# Shaping a nanobody against an S1 motif domain

The target is the S1 motif domain of polyribonucleotide nucleotidyltransferase from Polynucleobacter necessarius subsp. necessarius.

Target sequence: GKIYEGPVVKLLEFGALVNILPGKDGLLHISEISNERVKEVKDYLAEGQVVRVKLLAADERGRLRLSLK

Starting nanobody, numbered sequentially along its chain: EVQLVESGGGLVQPGGSLTLSCAASGSIFDFYIVAWYRQAPGKKRELVAEIMNDGEINYMDSVKGRFTISRDNAKNSVYLQMNSLRAEDTAVYYCAALESSDNSWKGEHWGQGTLVTVSS

Modelled complex:
Amino acid sequence: GKIYEGPVVKLLEFGALVNILPGKDGLLHISEISNERVKEVKDYLAEGQVVRVKLLAADERGRLRLSLK
Amino acid sequence: EVQLVESGGGLVQPGGSLTLSCAASGSIFDFYIVAWYRQAPGKKRELVAEIMNDGEINYMDSVKGRFTISRDNAKNSVYLQMNSLRAEDTAVYYCAALESSDNSWKGEHWGQGTLVTVSS
Repeated sequence: GKIYEGPVVKLLEFGALVNILPGKDGLLHISEISNERVKEVKDYLAEGQVVRVKLLAADERGRLRLSLK
Repeated sequence: EVQLVESGGGLVQPGGSLTLSCAASGSIFDFYIVAWYRQAPGKKRELVAEIMNDGEINYMDSVKGRFTISRDNAKNSVYLQMNSLRAEDTAVYYCAALESSDNSWKGEHWGQGTLVTVSS
């Protein structure tokens, strides 16, 4: 649940990559962008946009999942 | 680089079944998300099903109970089992994947698509 702040580095169909620590990007999945259904990531986020995200989990390989909720 | 190749599409009658396959040129352990999308003529592409590295699976509401996504790590493949097919399932189906490595994300990859036609 820790909160991080960082820029959106890439938009994807699956969501967005957000840099939250030096050399570490996390996945902000499209389902975690809003409580309302998000059809297009680009309607909510832009590359370079700084966002505040909650760290939900890290998997066994250190891949980070993020949420705007 | 990483290539995704779909197969298994075709013509099928309503109520029929098809299995789509997506073969990857790299290890599917390197894919954090693998998903099936579809696009019908004149419509936006929509997510059908996805499977995450931790095993979490999501389906669009209209296919729940009829479609099953699965993966076979030994064959570097992901499958979409489509049962009880309806005319509205007619679309080009695309395999897509989010590639990652330890501690980072590498990119999003898409196949060329496979056509599924459900028609009498």

Every structure and every change in binding described here is computed, not measured.

## The binder's CDR1 and CDR2

What happens with Y32W, which enlarges an aromatic side chain in CDR1?

Result: Predicted affinity is about unchanged. Tyr32 lies against the target's Leu27, Arg63 and Arg65, whereas Trp32 keeps only Arg65, and the binder's Trp105 loses its hold on target Asp25. The starting nanobody remains the reference, the best design so far, on which each new swap is made and judged.

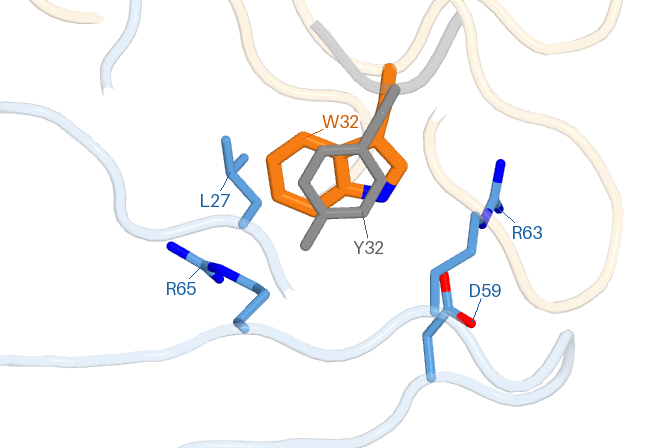
Y32W, with the old side chain in gray, the new one in orange, and target Leu27, Asp59, Arg63 and Arg65 in blue. The close-ups each come from a single predicted structure, whose polar contacts are dashed; some don't hold up in repeat predictions, and the text doesn't count them.

What does N53A do by removing an amide from CDR2?

Result: Predicted affinity holds level, and the reference stays. Asn53 only grazes the target's Asp59 and Arg63, and Ala53 still grazes Arg63, so there seems to be little here to lose.

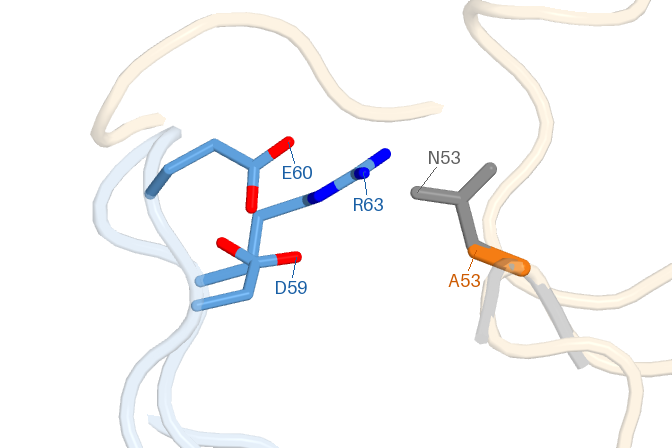
N53A beside target Asp59, Glu60 and Arg63.

Suppose Y32W comes with another CDR1 swap, A35M. What then?

Result: Predicted affinity falls, and the pair is dropped. In the reference, Ala35 sits against the target's Phe14; the new design cannot be placed reliably on the target. Since Y32W alone is neutral, suspicion rests on methionine, which may be too long for the space beside Phe14.

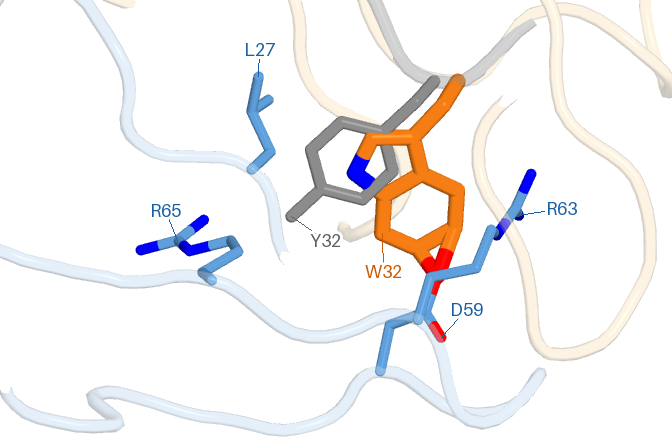
The Y32W swap of this pair, with target Leu27, Asp59, Arg63 and Arg65.

## Along CDR3

How does the design respond to L98Y, an aromatic ring in place of a branched aliphatic chain?

Result: Predicted affinity falls sharply, so leucine stays. Leu98 nestles against the target's Phe14 and Leu27, a hydrophobic surface well suited to it. The tyrosine design yields no dependable binding geometry, but a rigid ring with a polar tip plausibly fits that surface poorly.

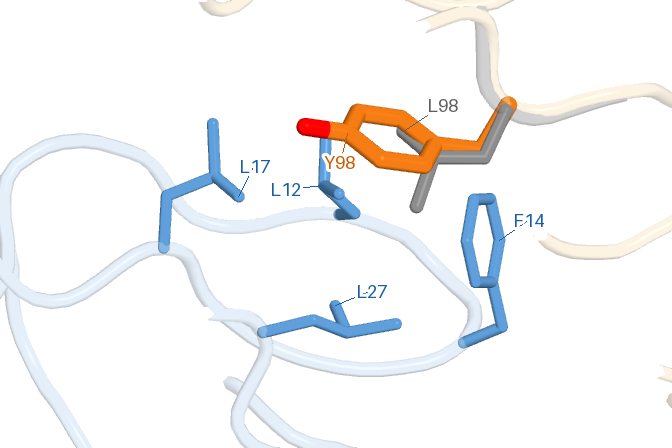
L98Y among target Leu12, Phe14, Leu17 and Leu27.

And N103P, which constrains the backbone of CDR3?

Result: There is no clear shift in predicted affinity, and the swap is not kept. Asn103 hydrogen-bonds to the target's Lys24 and, backbone to backbone, to Arg61. Proline merely brushes these and Gly62. Elsewhere, binder Trp105 leaves target Gly26, while binder Asp30 gains a salt bridge to target Arg63 that may offset the losses.

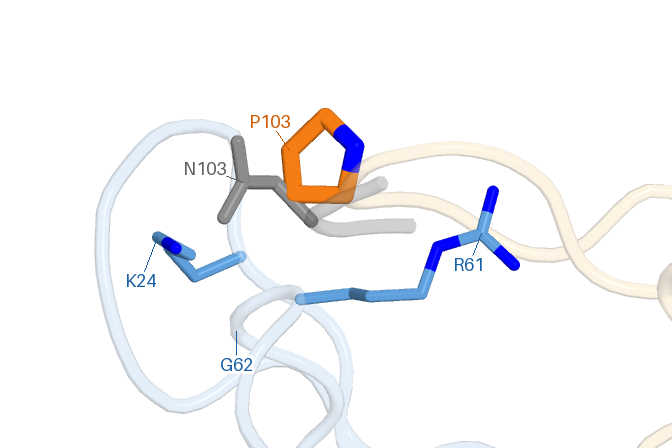
N103P near target Lys24, Arg61 and Gly62.

## Facing the target's strands

What follows from M52W, which puts a broad indole ring in CDR2?

Result: Predicted affinity rises, and this design becomes the reference. Met52 hardly reaches the target's His29 and Arg65, while Trp52 rests against both and against Leu27. Flat aromatic faces pair well with histidine and arginine, which probably outweighs binder Tyr32 losing its contact with Arg65.

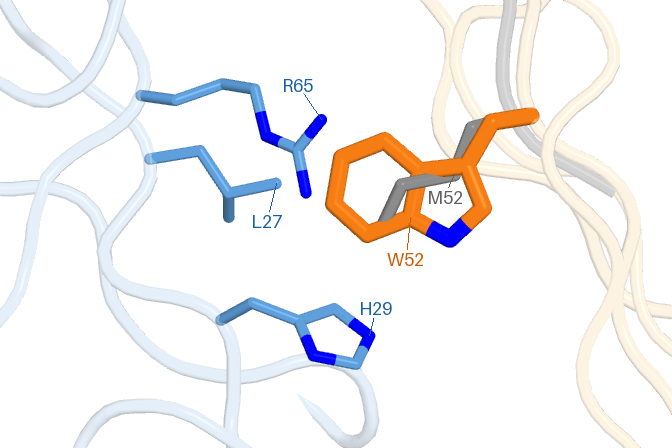
M52W with target Leu27, His29 and Arg65.

What if D30Y removes a charge from CDR1 while W105D adds one to CDR3?

Result: Predicted affinity falls steeply, and neither swap is kept. Tyr30 trades a salt bridge with target Arg61 for packing there and a backbone hydrogen bond to Arg63. Trp105 covers the target's Leu17, Asp25, Gly26, Leu27 and Arg63, whereas Asp105 only skims Lys10. Uncovering that partly hydrophobic patch is a likely cost, though the swaps cannot be judged separately.

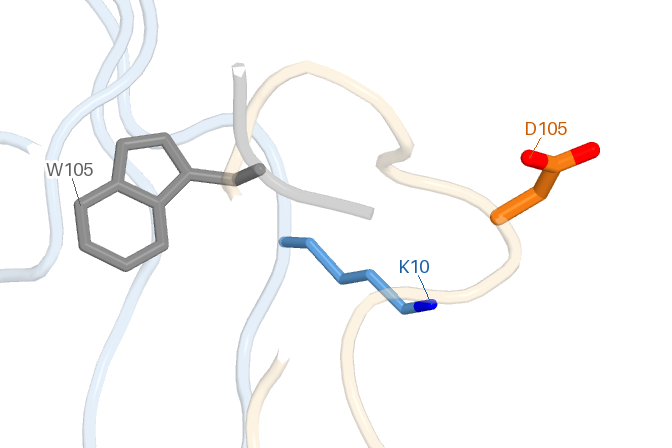
W105D near target Lys10, with the old binder laid onto the new pose.

How does E50H, in CDR2, compare with the reference?

Result: The fall in predicted affinity is large, and glutamate stays. Glu50 hydrogen-bonds to the target's His29, which His50 scarcely meets, and binder Trp105 also comes away from target Arg63. A carboxylate is a good acceptor for a histidine NH, and new contacts from binder Asn53 and Ser101 apparently cannot replace it.

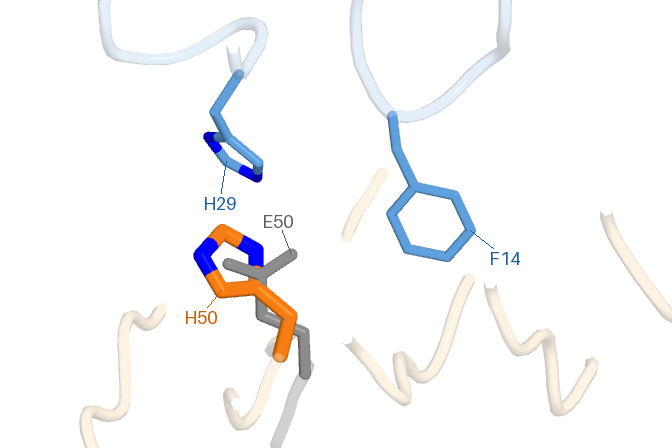
E50H beside target Phe14 and His29.

What does the polar, flexible side chain introduced by W52Q bring?

Result: Predicted affinity falls, leaving the reference in place. Gln52 makes only glancing contact with the target's His29 and Arg65, and the packing against Leu27 is gone. Binder Trp105 also shifts its hydrogen bond from the backbone of target Asp25 to that of Leu64. The missing ring surface is the simplest explanation.

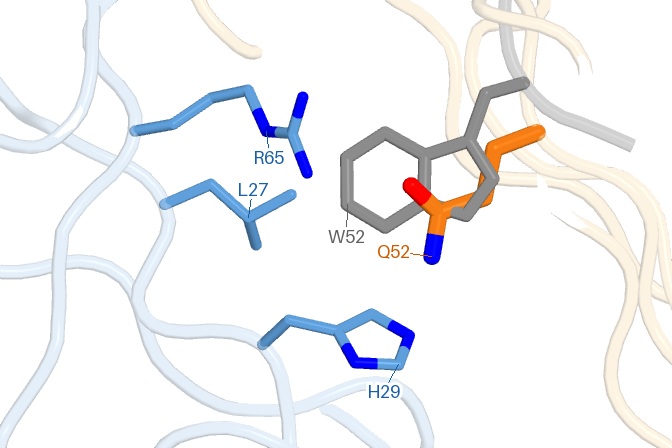
W52Q with target Leu27, His29 and Arg65.

What about W52N in CDR2 together with N103Y in CDR3?

Result: This design falls in predicted affinity and is set aside. Asn52 makes no lasting contact with the target. Tyr103 preserves the backbone hydrogen bond with target Arg61 and adds packing against Arg61 and Gly62. The glutamine design suggests that losing Trp52 matters, but neither swap is tested alone.

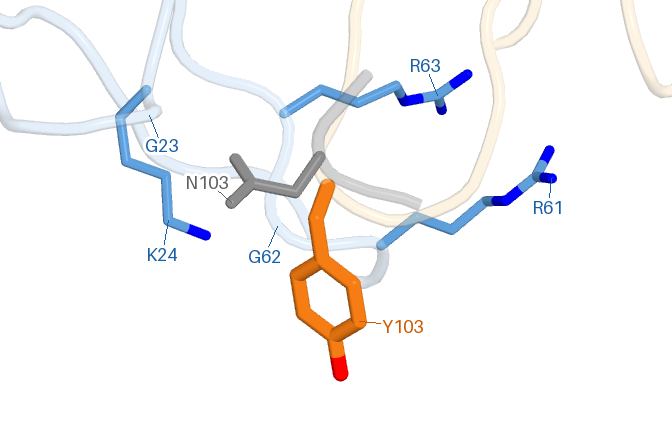
N103Y near target Gly23, Lys24, Arg61, Gly62 and Arg63.

## Around the target's Phe14 loop

Ala97, in the binder's CDR3, lies at the edge of target Phe14. What does A97F do?

Result: Predicted affinity falls, so alanine remains. Phe97 touches Phe14 as lightly as alanine does. Farther off, binder Glu56 loses a salt bridge to target Arg65, and binder Lys44 gains packing against target Glu40. The contacts at the swapped position do not explain the fall.

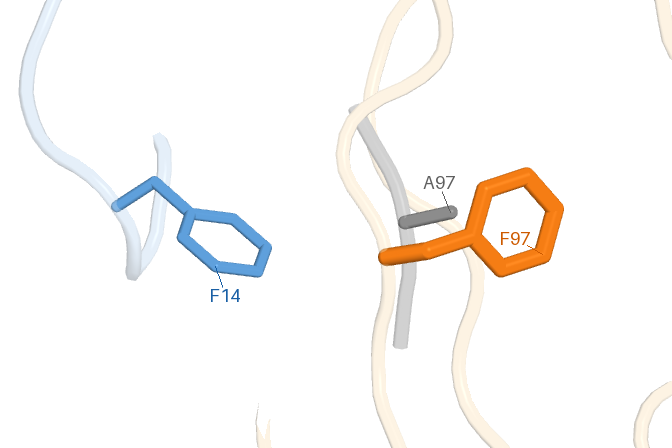
A97F next to target Phe14.

And if CDR3 takes both A97Y and E108F?

Result: Predicted affinity falls a long way, and the reference stands. Glu108 lies along the target's Leu12, Glu13 and Phe14 and hydrogen-bonds to the backbone of Glu13. A phenylalanine side chain cannot make that bond, and bulk at position 97 is already suspect. With no trustworthy model of the new complex, either swap could be responsible.

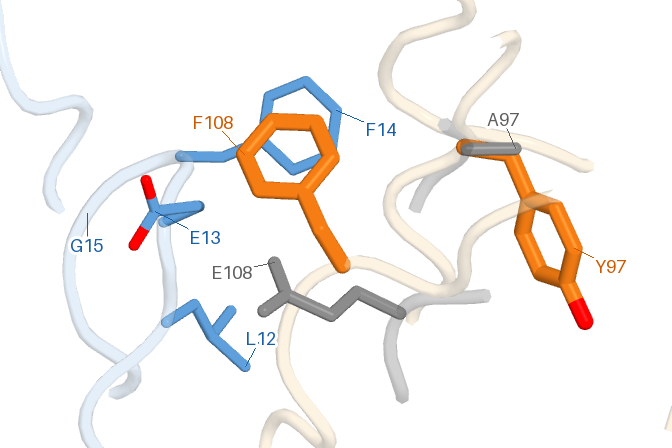
E108F and A97Y laid onto the earlier design's pose, with target Leu12, Glu13, Phe14 and Gly15.

## Around the target's Leu27, Arg61, Arg63 and Arg65

What comes of W105F, a smaller aromatic ring in CDR3?

Result: Predicted affinity rises, making this design, with Trp52 and Phe105, the reference. Phe105 retains the target's Leu17, Gly26, Leu27 and Arg63 but gives up the packing and hydrogen bond at Asp25. Binder Asp102 and Asn103 gain backbone hydrogen bonds to target Arg61 and Lys24, respectively. Perhaps the smaller ring lets the loop settle while still covering the hydrophobic patch.

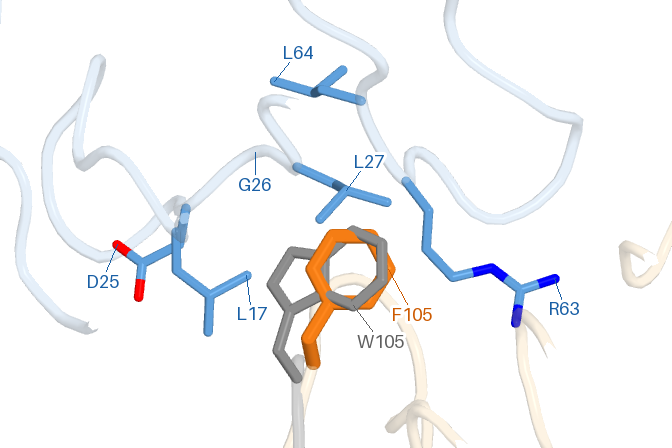
W105F among target Leu17, Asp25, Gly26, Leu27, Arg63 and Leu64.

How does Y32W fare on this reference?

Result: Predicted affinity stays about where it is, and the swap is not adopted. Trp32 keeps tyrosine's contacts with target Leu27 and Arg63 and extends to Leu64 and Arg65. Meanwhile binder Ser100 exchanges its side-chain contacts with Arg63 for a backbone hydrogen bond, and binder Asp102 loses its backbone bond to target Arg61. Gains and losses appear to cancel.

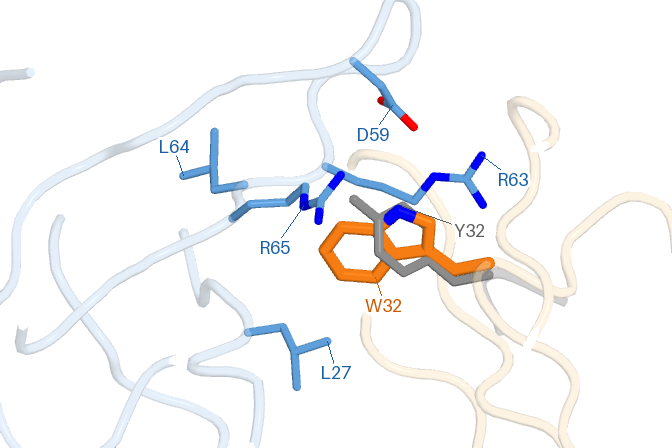
Y32W with target Leu27, Asp59, Arg63, Leu64 and Arg65.

What is the effect of shortening a polar CDR3 side chain with N103S?

Result: Predicted affinity barely moves, and the reference is unchanged. Ser103 keeps the backbone hydrogen bond to target Lys24, adds a side-chain bond to it and contacts Gly62. However, binder Asp102 loses its salt bridge to target Arg61, and binder Ser100 its packing against Arg63, which may cancel the local gain.

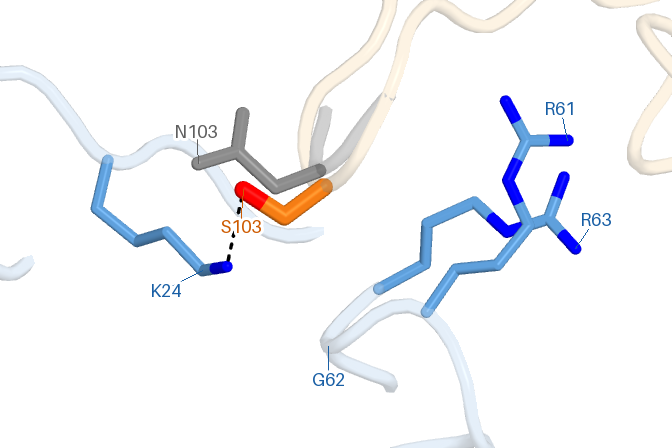
N103S near target Lys24, Arg61, Gly62 and Arg63.

With Phe105 in place, what happens when W52M restores the original CDR2 residue?

Result: Predicted affinity is much the same, and Trp52 is retained. Methionine now lies firmly against the target's His29 and Arg65, though not Leu27, and binder Tyr32 regains Arg65. Tryptophan's earlier advantage thus seems to depend on the rest of the interface.

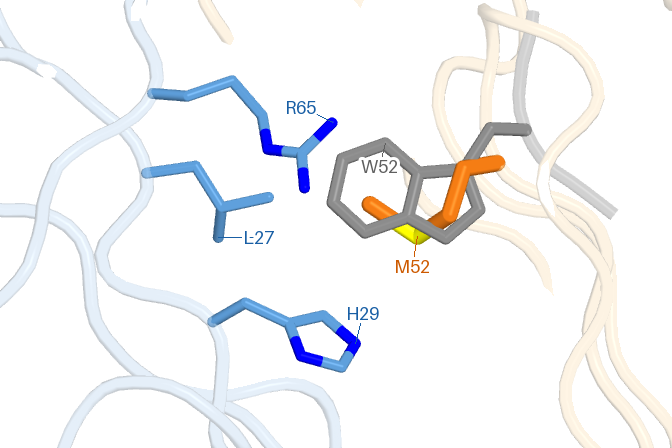
W52M beside target Leu27, His29 and Arg65.

What do Y32W in CDR1 and S100F in CDR3 do together?

Result: Predicted affinity rises, and both swaps enter the reference. Trp32 spans the target's Leu27, Arg63, Leu64 and Arg65. Phe100 lacks serine's hydroxyl but still lies against Arg63 and hydrogen-bonds to it through the backbone. Binder Asp30 also gains a backbone bond to Arg63, while framework Tyr37 lifts off target Glu13 and Phe14. Because Y32W alone is neutral on the same background, the gain appears to need Phe100, perhaps through its ring meeting the arginine. Whether it also needs Trp32 is untested.

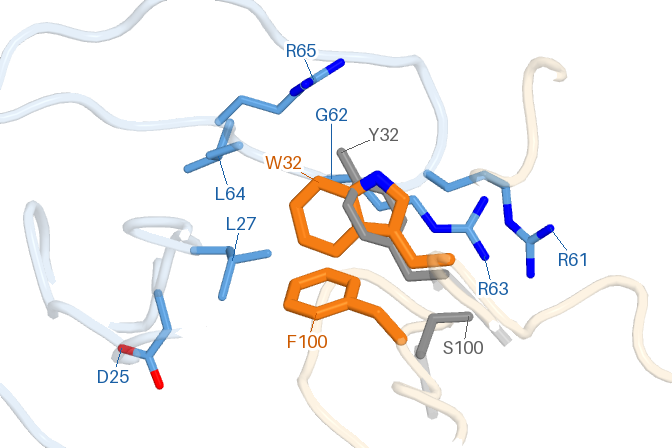
Y32W and S100F with target residues including Leu27, Arg61, Arg63, Leu64 and Arg65.

How does a branched hydrophobic side chain behave in CDR2, as in W52I?

Result: Predicted affinity falls heavily, so tryptophan stays. In this reference Trp52 contacts the target's His29 and Arg65, while Ile52 reaches only His29. Binder Ala96 also loses target Phe14, and binder Asn103 its backbone bond with target Arg61. Since methionine is tolerated in an earlier design, reach and shape probably count alongside hydrophobicity.

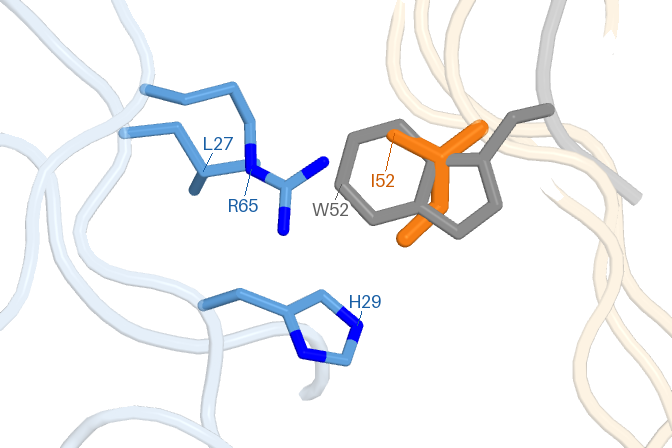
W52I with target Leu27, His29 and Arg65.

What if F29E and W32I replace two aromatic rings in CDR1?

Result: Predicted affinity falls far below that of the reference, and the pair is discarded. Phe29 leans on the target's Arg61; Glu29 instead forms a salt bridge with it and backbone hydrogen bonds to Arg61 and Arg63. Ile32 holds target Leu27 and Arg63 but loses Leu64 and Arg65. The new polar bonds seem not to repay the lost aromatic packing, though neither swap can be singled out.

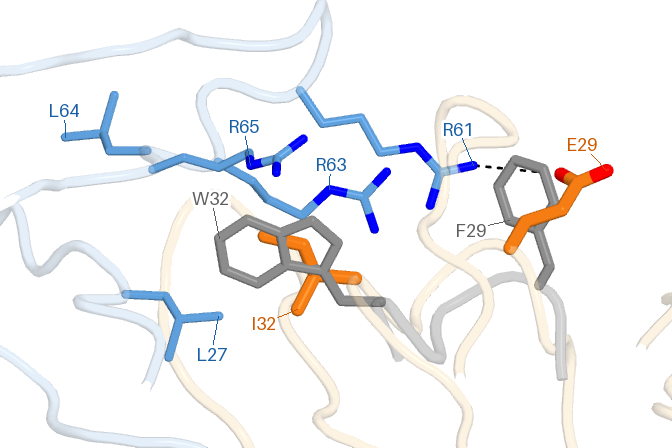
W32I and F29E with target Leu27, Arg61, Arg63, Leu64 and Arg65.

## The whole interface

The best design carries Y32W, M52W, S100F and W105F. Its predicted affinity is far above that of the starting nanobody, and its interface is modelled with confidence.

Final sequence: EVQLVESGGGLVQPGGSLTLSCAASGSIFDFWIVAWYRQAPGKKRELVAEIWNDGEINYMDSVKGRFTISRDNAKNSVYLQMNSLRAEDTAVYYCAALEFSDNSFKGEHWGQGTLVTVSS

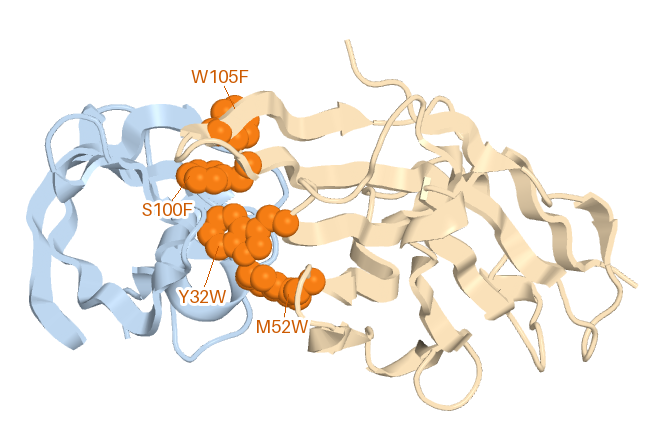
The final complex, with the target in pale blue, the binder in pale orange and the side chains changed by Y32W, M52W, S100F and W105F as orange spheres.

So what does this target want from a binder? Along its strands, the predictions favor aromatic side chains: Trp32 across target Leu27, Arg63, Leu64 and Arg65, paired with Phe100 on Arg63, and Trp52 against His29 and Arg65. Methionine can serve at position 52 in some settings. At position 105 they prefer phenylalanine to tryptophan, and in the final model that ring rests on target Lys10, Leu12 and Leu17.

Around the target's Phe14, they favor keeping the binder's small or aliphatic residues, notably Ala35, Ala97 and Leu98. Among polar contacts, the bond from binder Glu50 to target His29 has the clearest support. Binder Glu108 on the Phe14 loop, and Phe29 and Asp30 at target Arg61, also look worth keeping, though they change only in paired swaps. Binder positions 53 and 103 tolerate the single swaps tried.

The predictions argue against added bulk near target Phe14, against glutamine or isoleucine at binder position 52, and probably against a charge at position 105. They also favor judging each swap in its setting, since a contact gained in one loop often comes with a contact lost in another.